Substitutions in a helical minibinder against an archaeal CoA-binding protein

The starting design was a 66-residue minibinder that rested its second and third helices against a CoA-binding protein from Archaea. All structures and binding changes described here were predicted by computation, and none was observed in an experiment.

Target sequence: MRIAIIGASKNREKFSNKAVRAYKENHHVVFPVNPNEREIEGLACYNSVFEIPLDIDAASIYLPPALGIKVADDIIKKKIKKVYLNPGSESDEIIRKLKKKRIQVLQECSIKAIGIDPEKYK

Starting binder sequence: NERERLARILEFFRGTEQFDYVIEVAESFFREIEKTDDPEKARRIFRGLLAYAEVQKEFEERRQRQ

Folding the sequences together gives this model.
Amino acid sequence: MRIAIIGASKNREKFSNKAVRAYKENHHVVFPVNPNEREIEGLACYNSVFEIPLDIDAASIYLPPALGIKVADDIIKKKIKKVYLNPGSESDEIIRKLKKKRIQVLQECSIKAIGIDPEKYK
Amino acid sequence: NERERLARILEFFRGTEQFDYVIEVAESFFREIEKTDDPEKARRIFRGLLAYAEVQKEFEERRQRQ
């Protein structure tokens, strides 16, 4: 599947970095999104999910709620239909906004969602 | 031309650990091109693949020098 990792980090201790590695290793097409980075784990990094030149199956959000709400508009505009809200990224506001547009919202760790133990990644 | 440039970049990756993944990404872009009825959209997607491939080659070359 094609997945955008929003709030992806170069810091290998962060779950957003582990998510990039886990999804790549498990044969998903991964698009890291972070406006402050040009590359994450050897992959081209995009400024926003909207700049990705493909339709995207899912977005995984690793942002605090204040930043996540701003990204929700990009997700809607990109017509992404599935969103993982990882621990710490949830808010009633982002959930309501996405669900109003018939977007599936999963409040869970996106790494565990594909059956992978995040502790596998150092 | 742009197709030949993409082919050369994909050949560069043939000898690298990233080859299978780069091919998976390229196939995903081509599936998107095949789905669209709009020739302008197809051209934009293809140029997106070429831009992706060029950036990936730059990063792979830097990694190999480290």
């Amino acid at each position: 599947m094609r997945i955008a990792i929003i709030g992806a980090s170069k810091n290998r201790e962060k779950f957003s970095n582990k998510a990039v590695r886990a999804y790549k290793e498990n044969h998903h097409v991964v698009f890291p999104v972070n406006p402050n980075e040009r590359e994450i784990e050897g992959l081209a990094c995009y400024n926003s999910v909207f700049e990705i030149p493909l339709d995207i199956d899912a977005a995984s959000i690793y942002l605090p709620p204040a930043l996540g709400i701003k990204v929700a508009d990009d997700i809607i505009k990109k017509k992404i239909k599935k969103v993982y809200l990882n621990p710490g990224s949830e808010s009633d506001e982002i959930i309501r906004k996405l669900k109003k547009k018939r977007i599936q919202v999963l409040q869970e760790c996106s790494i565990k969602a594909i059956g992978i133990d995040p502790e596998k990644y150092k | 031309n742009e197709r030949e440039r993409l082919a050369r970049i994909l050949e560069f990756f043939r000898g690298t650990e990233q080859f299978d993944y780069v091919i998976e990404v390229a196939e995903s872009f081509f599936r998107e091109i095949e789905k669209t009825d709009d020739p302008e959209k197809a051209r934009r997607i293809f140029r997106g693949l070429l831009a992706y491939a060029e950036v990936q080659k730059e990063f792979e070359e830097r990694r190999q020098r480290q």

Along binder helix 2, Gln18 and Tyr21 met target Lys24, Glu24 met target His27, and Val25 lay on target Val29. Further along, binder Ser28, Phe29 and Glu32 faced target Arg2 and the loop from Pro53 to Asp55. Helix 3 set binder Val55, Gln56 and Phe59 against the target loop from Arg38 to Ala44.

Trial 1 was E32L. Binder Glu32, in helix 2, formed a salt bridge with target Arg2 and touched Leu54 and Asp55, the latter a like charge. With E32L, the predicted association with the target seemed to deteriorate. The variant could not be placed with confidence, so its contacts were unknown. Leucine removed the repulsion from Asp55 but also the pairing with Arg2, which probably mattered more.

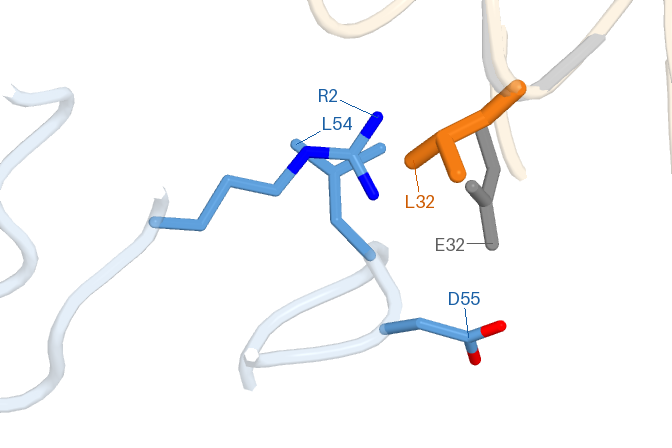
E32L near target Arg2, Leu54 and Asp55, with the variant overlaid on the earlier pose, the old side chain gray, the new one orange and target residues blue. Only one of the repeated predictions is pictured each time, with dashes for its possible hydrogen bonds; the description keeps to bonds found in a majority of the models.

Trial 2 was R31Q, also in helix 2, where binder Arg31 had no consistent contact with the target. After this substitution, the computed affinity was about the same, and the starting design was kept. Gln31 only grazed target Arg2, while binder Phe59 lost its contact with target Arg38. Position 31 appeared too peripheral for this exchange of polar side chains to matter.

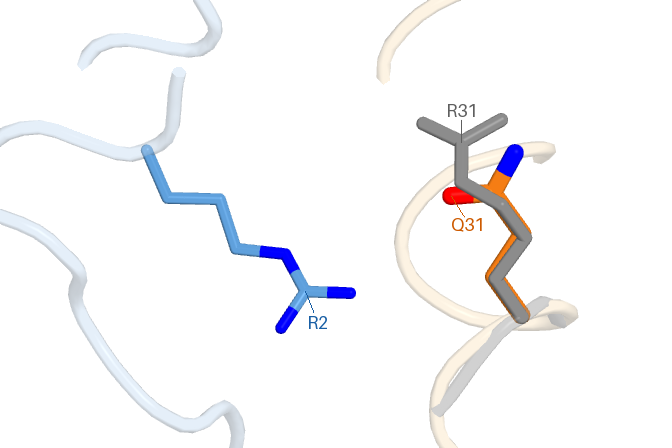
R31Q with target Arg2.

Trial 3 was K35L. Binder Lys35, in helix 2, held its positive charge near that of target Arg2. K35L was expected to leave binding essentially as it was, and it was not retained. Leu35 found no regular partner, and the pose shifted. Binder Gln18, Tyr21 and Glu24 gained contacts with target Gly42, His28 and His27, respectively, while binder Ser28 let go of target Arg2 and binder Phe29 of target Pro53. Any relief from repulsion may have been small, or offset in this rearrangement.

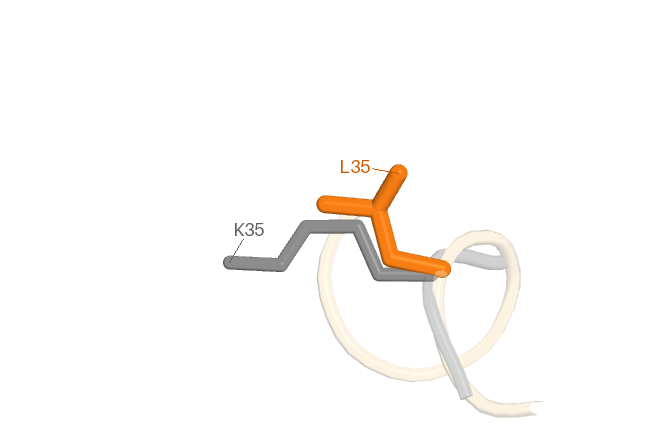
K35L, with the old binder overlaid on the new pose and no target residue near enough to draw.

Trial 4 was F29Y. The ring of binder Phe29, in helix 2, rested against target Pro53 and Leu54. The F29Y mutant should, by prediction, bind far less avidly than the best design so far. No reliable pose emerged. Tyrosine adds only a hydroxyl, so a plausible reading was that this nonpolar patch offered neither room nor a hydrogen-bond partner for a polar tip.

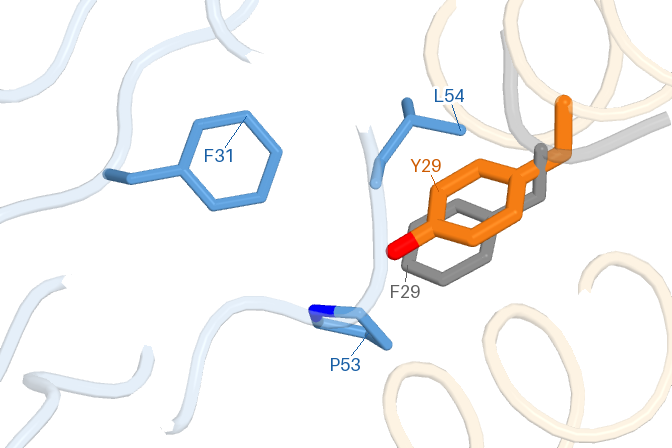
F29Y with target Phe31, Pro53 and Leu54.

Trial 5 was G48P. Binder Gly48, in helix 3, made only glancing contact with target Pro53. Our model estimated that G48P greatly diminished binding, and it left the binder's placement uncertain. Proline lacks the backbone NH that a helix needs and takes more space than glycine, so it may have distorted helix 3, crowded the target, or both.

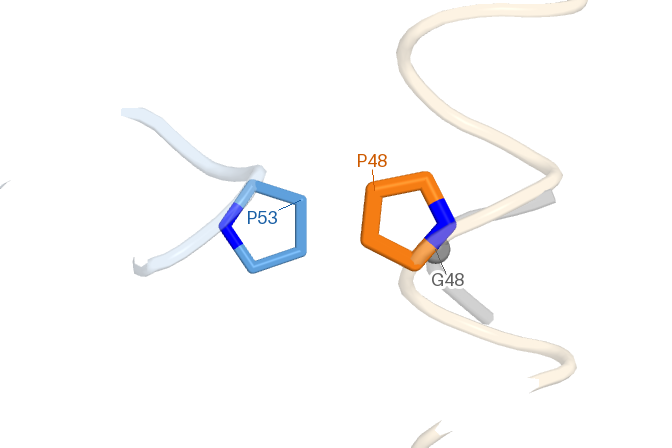
G48P beside target Pro53, with the variant overlaid on the earlier pose.

Trial 6, F29K, returned to the binder phenylalanine that covered target Pro53 and Leu54. With F29K, the modelled association seemed to deteriorate sharply. Again there was no dependable pose to inspect. Lysine would bring a charge to a hydrophobic surface and remove the flat ring. Together with F29Y, this suggested that the site tolerated polar groups poorly, whether or not a ring was present.

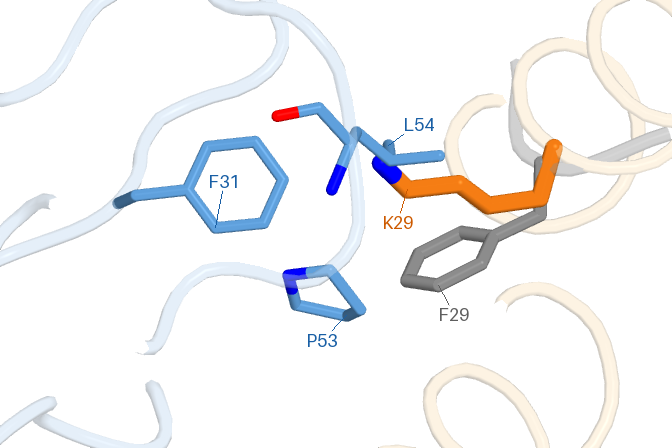
F29K near target Phe31, Pro53 and Leu54, with the variant overlaid on the earlier pose.

Trial 7 was Y21A. Binder Tyr21, in helix 2, lay against target Lys24 and Leu43 and hydrogen-bonded to the backbone of target Val30. After Y21A, the predicted affinity was much lower. The model could not settle on how the variant sat. Alanine could neither fill the ring's space nor reach the target backbone, so the tyrosine probably served as an anchor, though this trial could not separate its two roles.

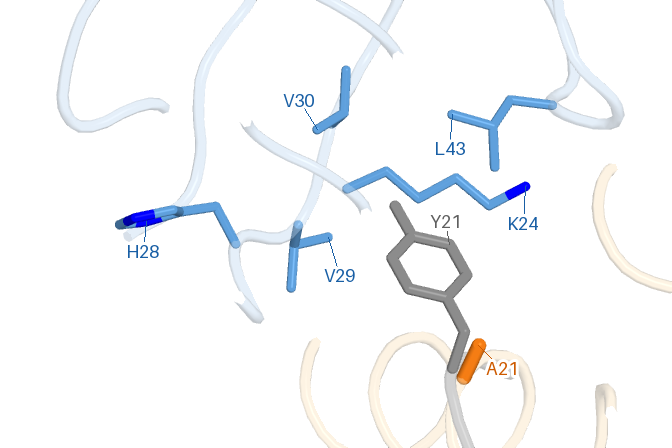
Y21A with target Lys24, His28, Val29, Val30 and Leu43.

Trial 8 was S28D. Binder Ser28, in helix 2, hydrogen-bonded to target Arg2 through both its side chain and its backbone. S28D was expected to weaken binding. Asp28 formed a salt bridge with Arg2 and touched target Val29, but the serine's hydrogen bonds were gone. Binder Glu24 also lost its hydrogen bond to target His27, and binder Glu32 its contact with target Asp55. With Glu32 already pairing with Arg2, another carboxylate may have added too little to pay for sitting beside a valine. Aspartate also suits helices poorly.

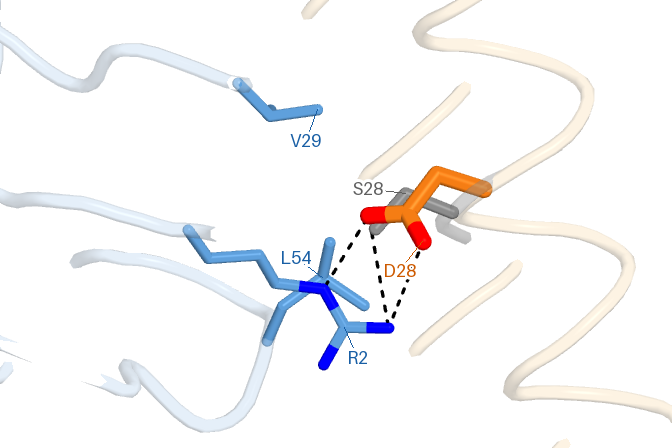
S28D with target Arg2, Val29 and Leu54.

Trial 9 was E27A. Binder Glu27, in helix 2, had no lasting contact with the target. The E27A mutant was predicted to bind more avidly than the best design so far, so it became the base for the following trials. Ala27 did not engage the target either. Nearby, binder Glu24 traded its hydrogen bond with target His27 for a packing contact, and binder Glu32 stopped packing against target Arg2 while keeping the salt bridge. These contacts did not clearly explain the gain. Alanine may have steadied the helix or eased repulsion among its glutamates.

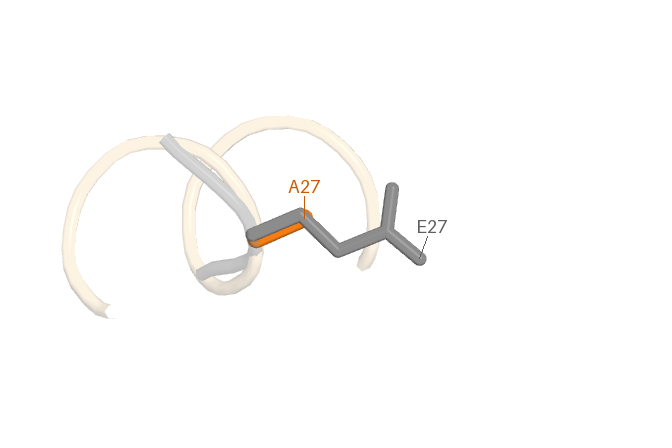
E27A, with no target residue near enough to draw.

Trial 10 was F59H. Binder Phe59, in helix 3, leaned on target Arg38, Glu39 and Ala44. Our model estimated that F59H diminished binding relative to the E27A design. His59 hydrogen-bonded to Glu39 and touched Gly42 but no longer met Arg38 or Ala44, and binder Phe29 picked up target Phe31. The new hydrogen bond apparently did not make up for the coverage given by a larger, nonpolar ring.

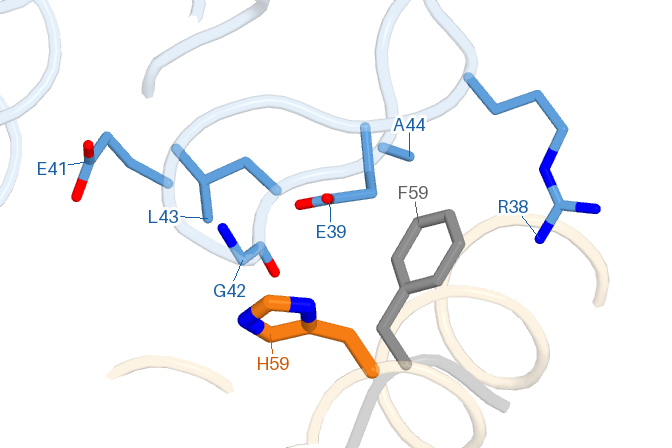
F59H with target Arg38, Glu39, Glu41, Gly42, Leu43 and Ala44.

Trial 11 was F59Y, at the same binder ring over target Arg38, Glu39 and Ala44. With F59Y, the computed association seemed to deteriorate severely. Tyr59 kept contact only with Glu39. Both replacements had added polarity and lost Arg38 and Ala44, which suggested that a wholly nonpolar ring seated best on this loop despite its charged residues. The extra length of tyrosine may have made the fit poorer still.

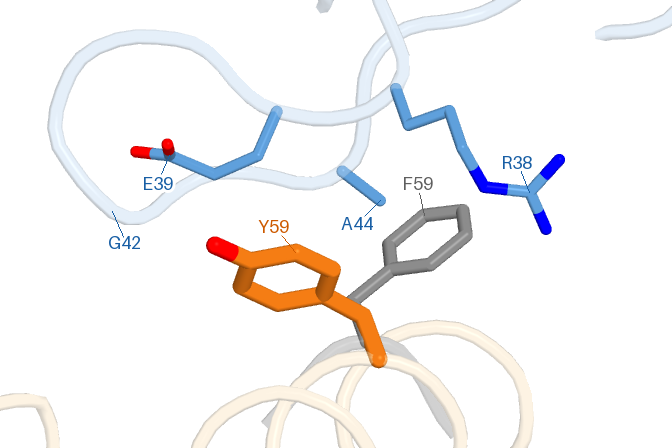
F59Y with target Arg38, Glu39, Gly42 and Ala44, the old binder overlaid on the new pose.

Trial 12 was R62D. Binder Arg62, in helix 3, sat close to the like-charged target Arg38. After R62D, the predicted affinity was lower. Asp62 formed no salt bridge or other stable contact with the target, and binder Glu24 lost touch with target His27. Reversing the charge had thus produced no ion pair, perhaps because aspartate was too short, and it may have cost some helix stability.

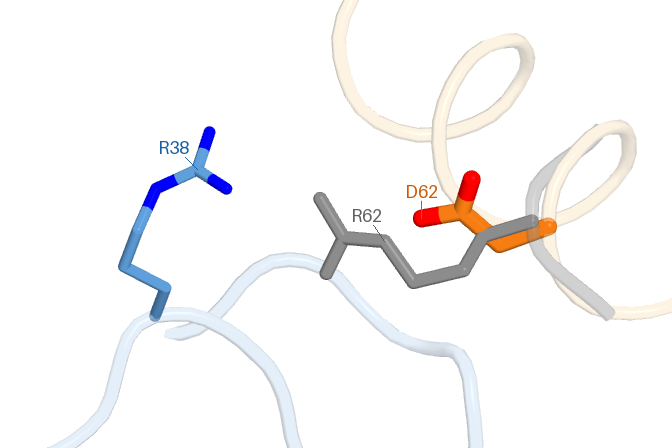
R62D with target Arg38.

Trial 13 was G48W, at the helix 3 glycine that just brushed target Pro53. G48W was expected to weaken binding greatly. The variant had no trustworthy pose. As with proline, the simplest inference was a lack of space: the helix seemed to pass so near the target that a bulky side chain would force them apart. Small replacements such as alanine were not tested.

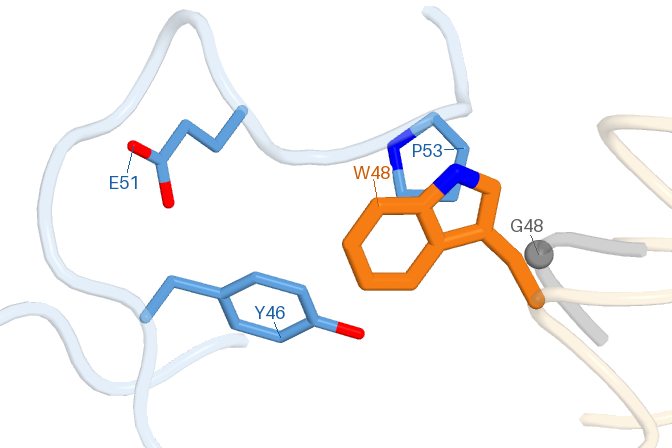
G48W with target Tyr46, Glu51 and Pro53.

Trial 14 was Q56W. In the E27A design, binder Gln56 of helix 3 hydrogen-bonded to the backbone of target Gly42 and Ala44 and touched Leu43. The Q56W mutant should, according to the model, bind far less avidly than the best design so far. Trp56 kept the links to Gly42 and Leu43 but lost the bond to Ala44. Elsewhere, binder Tyr21, Phe29 and Tyr52 gained contacts with target His28, Phe31 and Ala44, respectively, and binder Arg62 moved away from target Arg38. A glutamine amide can both donate and accept hydrogen bonds, whereas the indole NH only donates, so tryptophan probably matched this exposed backbone less well.

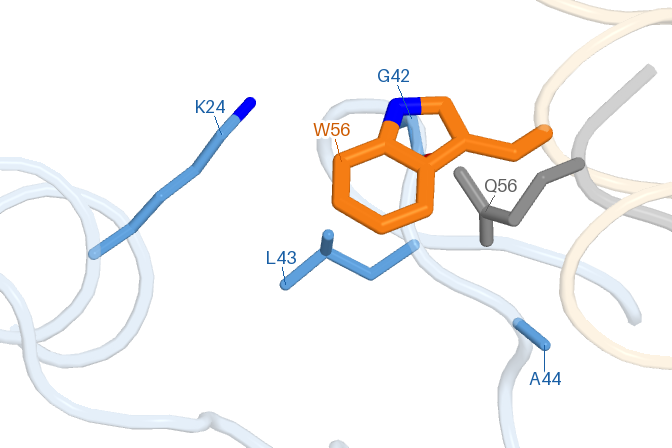
Q56W with target Lys24, Gly42, Leu43 and Ala44.

Trial 15 was R62T, again replacing the binder arginine that lay near target Arg38. Our model estimated that R62T diminished binding. Thr62 had no persistent target contact, and nothing else changed at the interface, so the contacts did not account for the loss. Aspartate and threonine both form helices less readily than arginine, which may have outweighed removing the like charge.

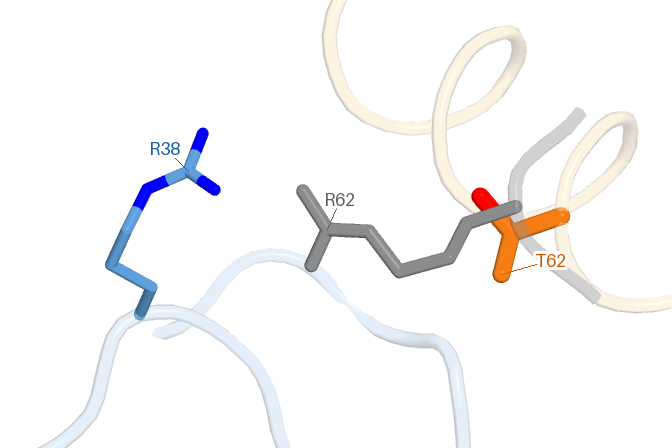
R62T with target Arg38.

Trial 16 was E24L. In the E27A design, binder Glu24 of helix 2 rested against target His27 without hydrogen-bonding to it. With E24L, the predicted association seemed to improve greatly, and the substitution was kept. Leu24 also lay against His27, and binder Tyr21 gained a hydrogen bond to the backbone of target His28. Leucine probably covered the histidine ring without the cost of partly burying a charge. The added tyrosine bond was unlikely to be the whole reason, since it had also appeared with K35L and Q56W.

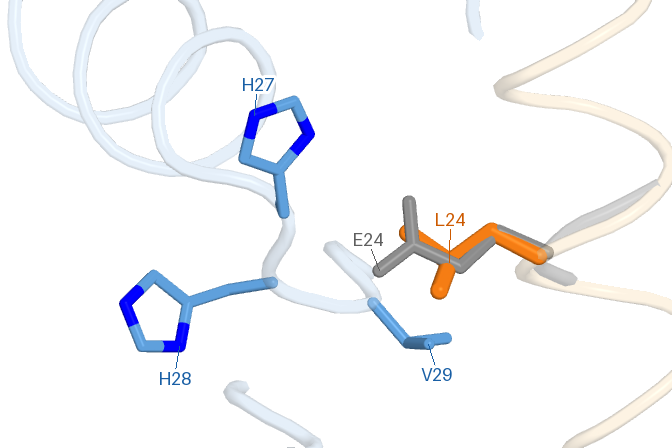
E24L with target His27, His28 and Val29.

The best design overall was E24L+E27A. It was predicted to bind far better than the starting design, and its interface was modelled with confidence.

Final binder sequence: NERERLARILEFFRGTEQFDYVILVAASFFREIEKTDDPEKARRIFRGLLAYAEVQKEFEERRQRQ

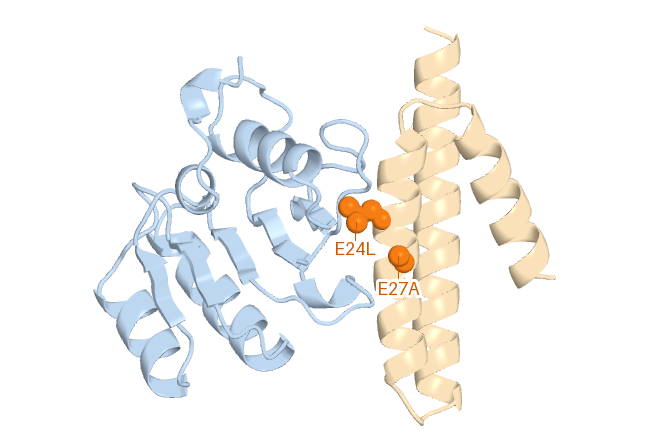
The whole final complex, with the target pale blue, the binder pale orange and the side chains changed from the start as orange spheres.

On binder helix 2, the predictions favored tyrosine at 21, spanning target Lys24 and Leu43 and bonding to the backbone of His28 and Val30. They favored leucine at 24 against target His27, alanine at 27, and phenylalanine at 29 on target Pro53 and Leu54. Target Arg2 was best met by serine at 28 and glutamate at 32. On helix 3, they favored glycine at 48 beside target Pro53, glutamine at 56 for the backbone of target Gly42 and Ala44, and phenylalanine at 59 over the same loop. Binder Gln18, Val25, Val55 and Glu58, the last paired with target Arg38, also belonged to the final interface but were never varied.

The predictions argued against polar groups at binder positions 29 and 59, truncation at 21, aspartate at 28, loss of the acid at 32, proline or bulk at 48, and tryptophan at 56. They did not reward removing the like charges at 35 or 62, and a new salt bridge or hydrogen bond did not pay when it displaced the contacts already there.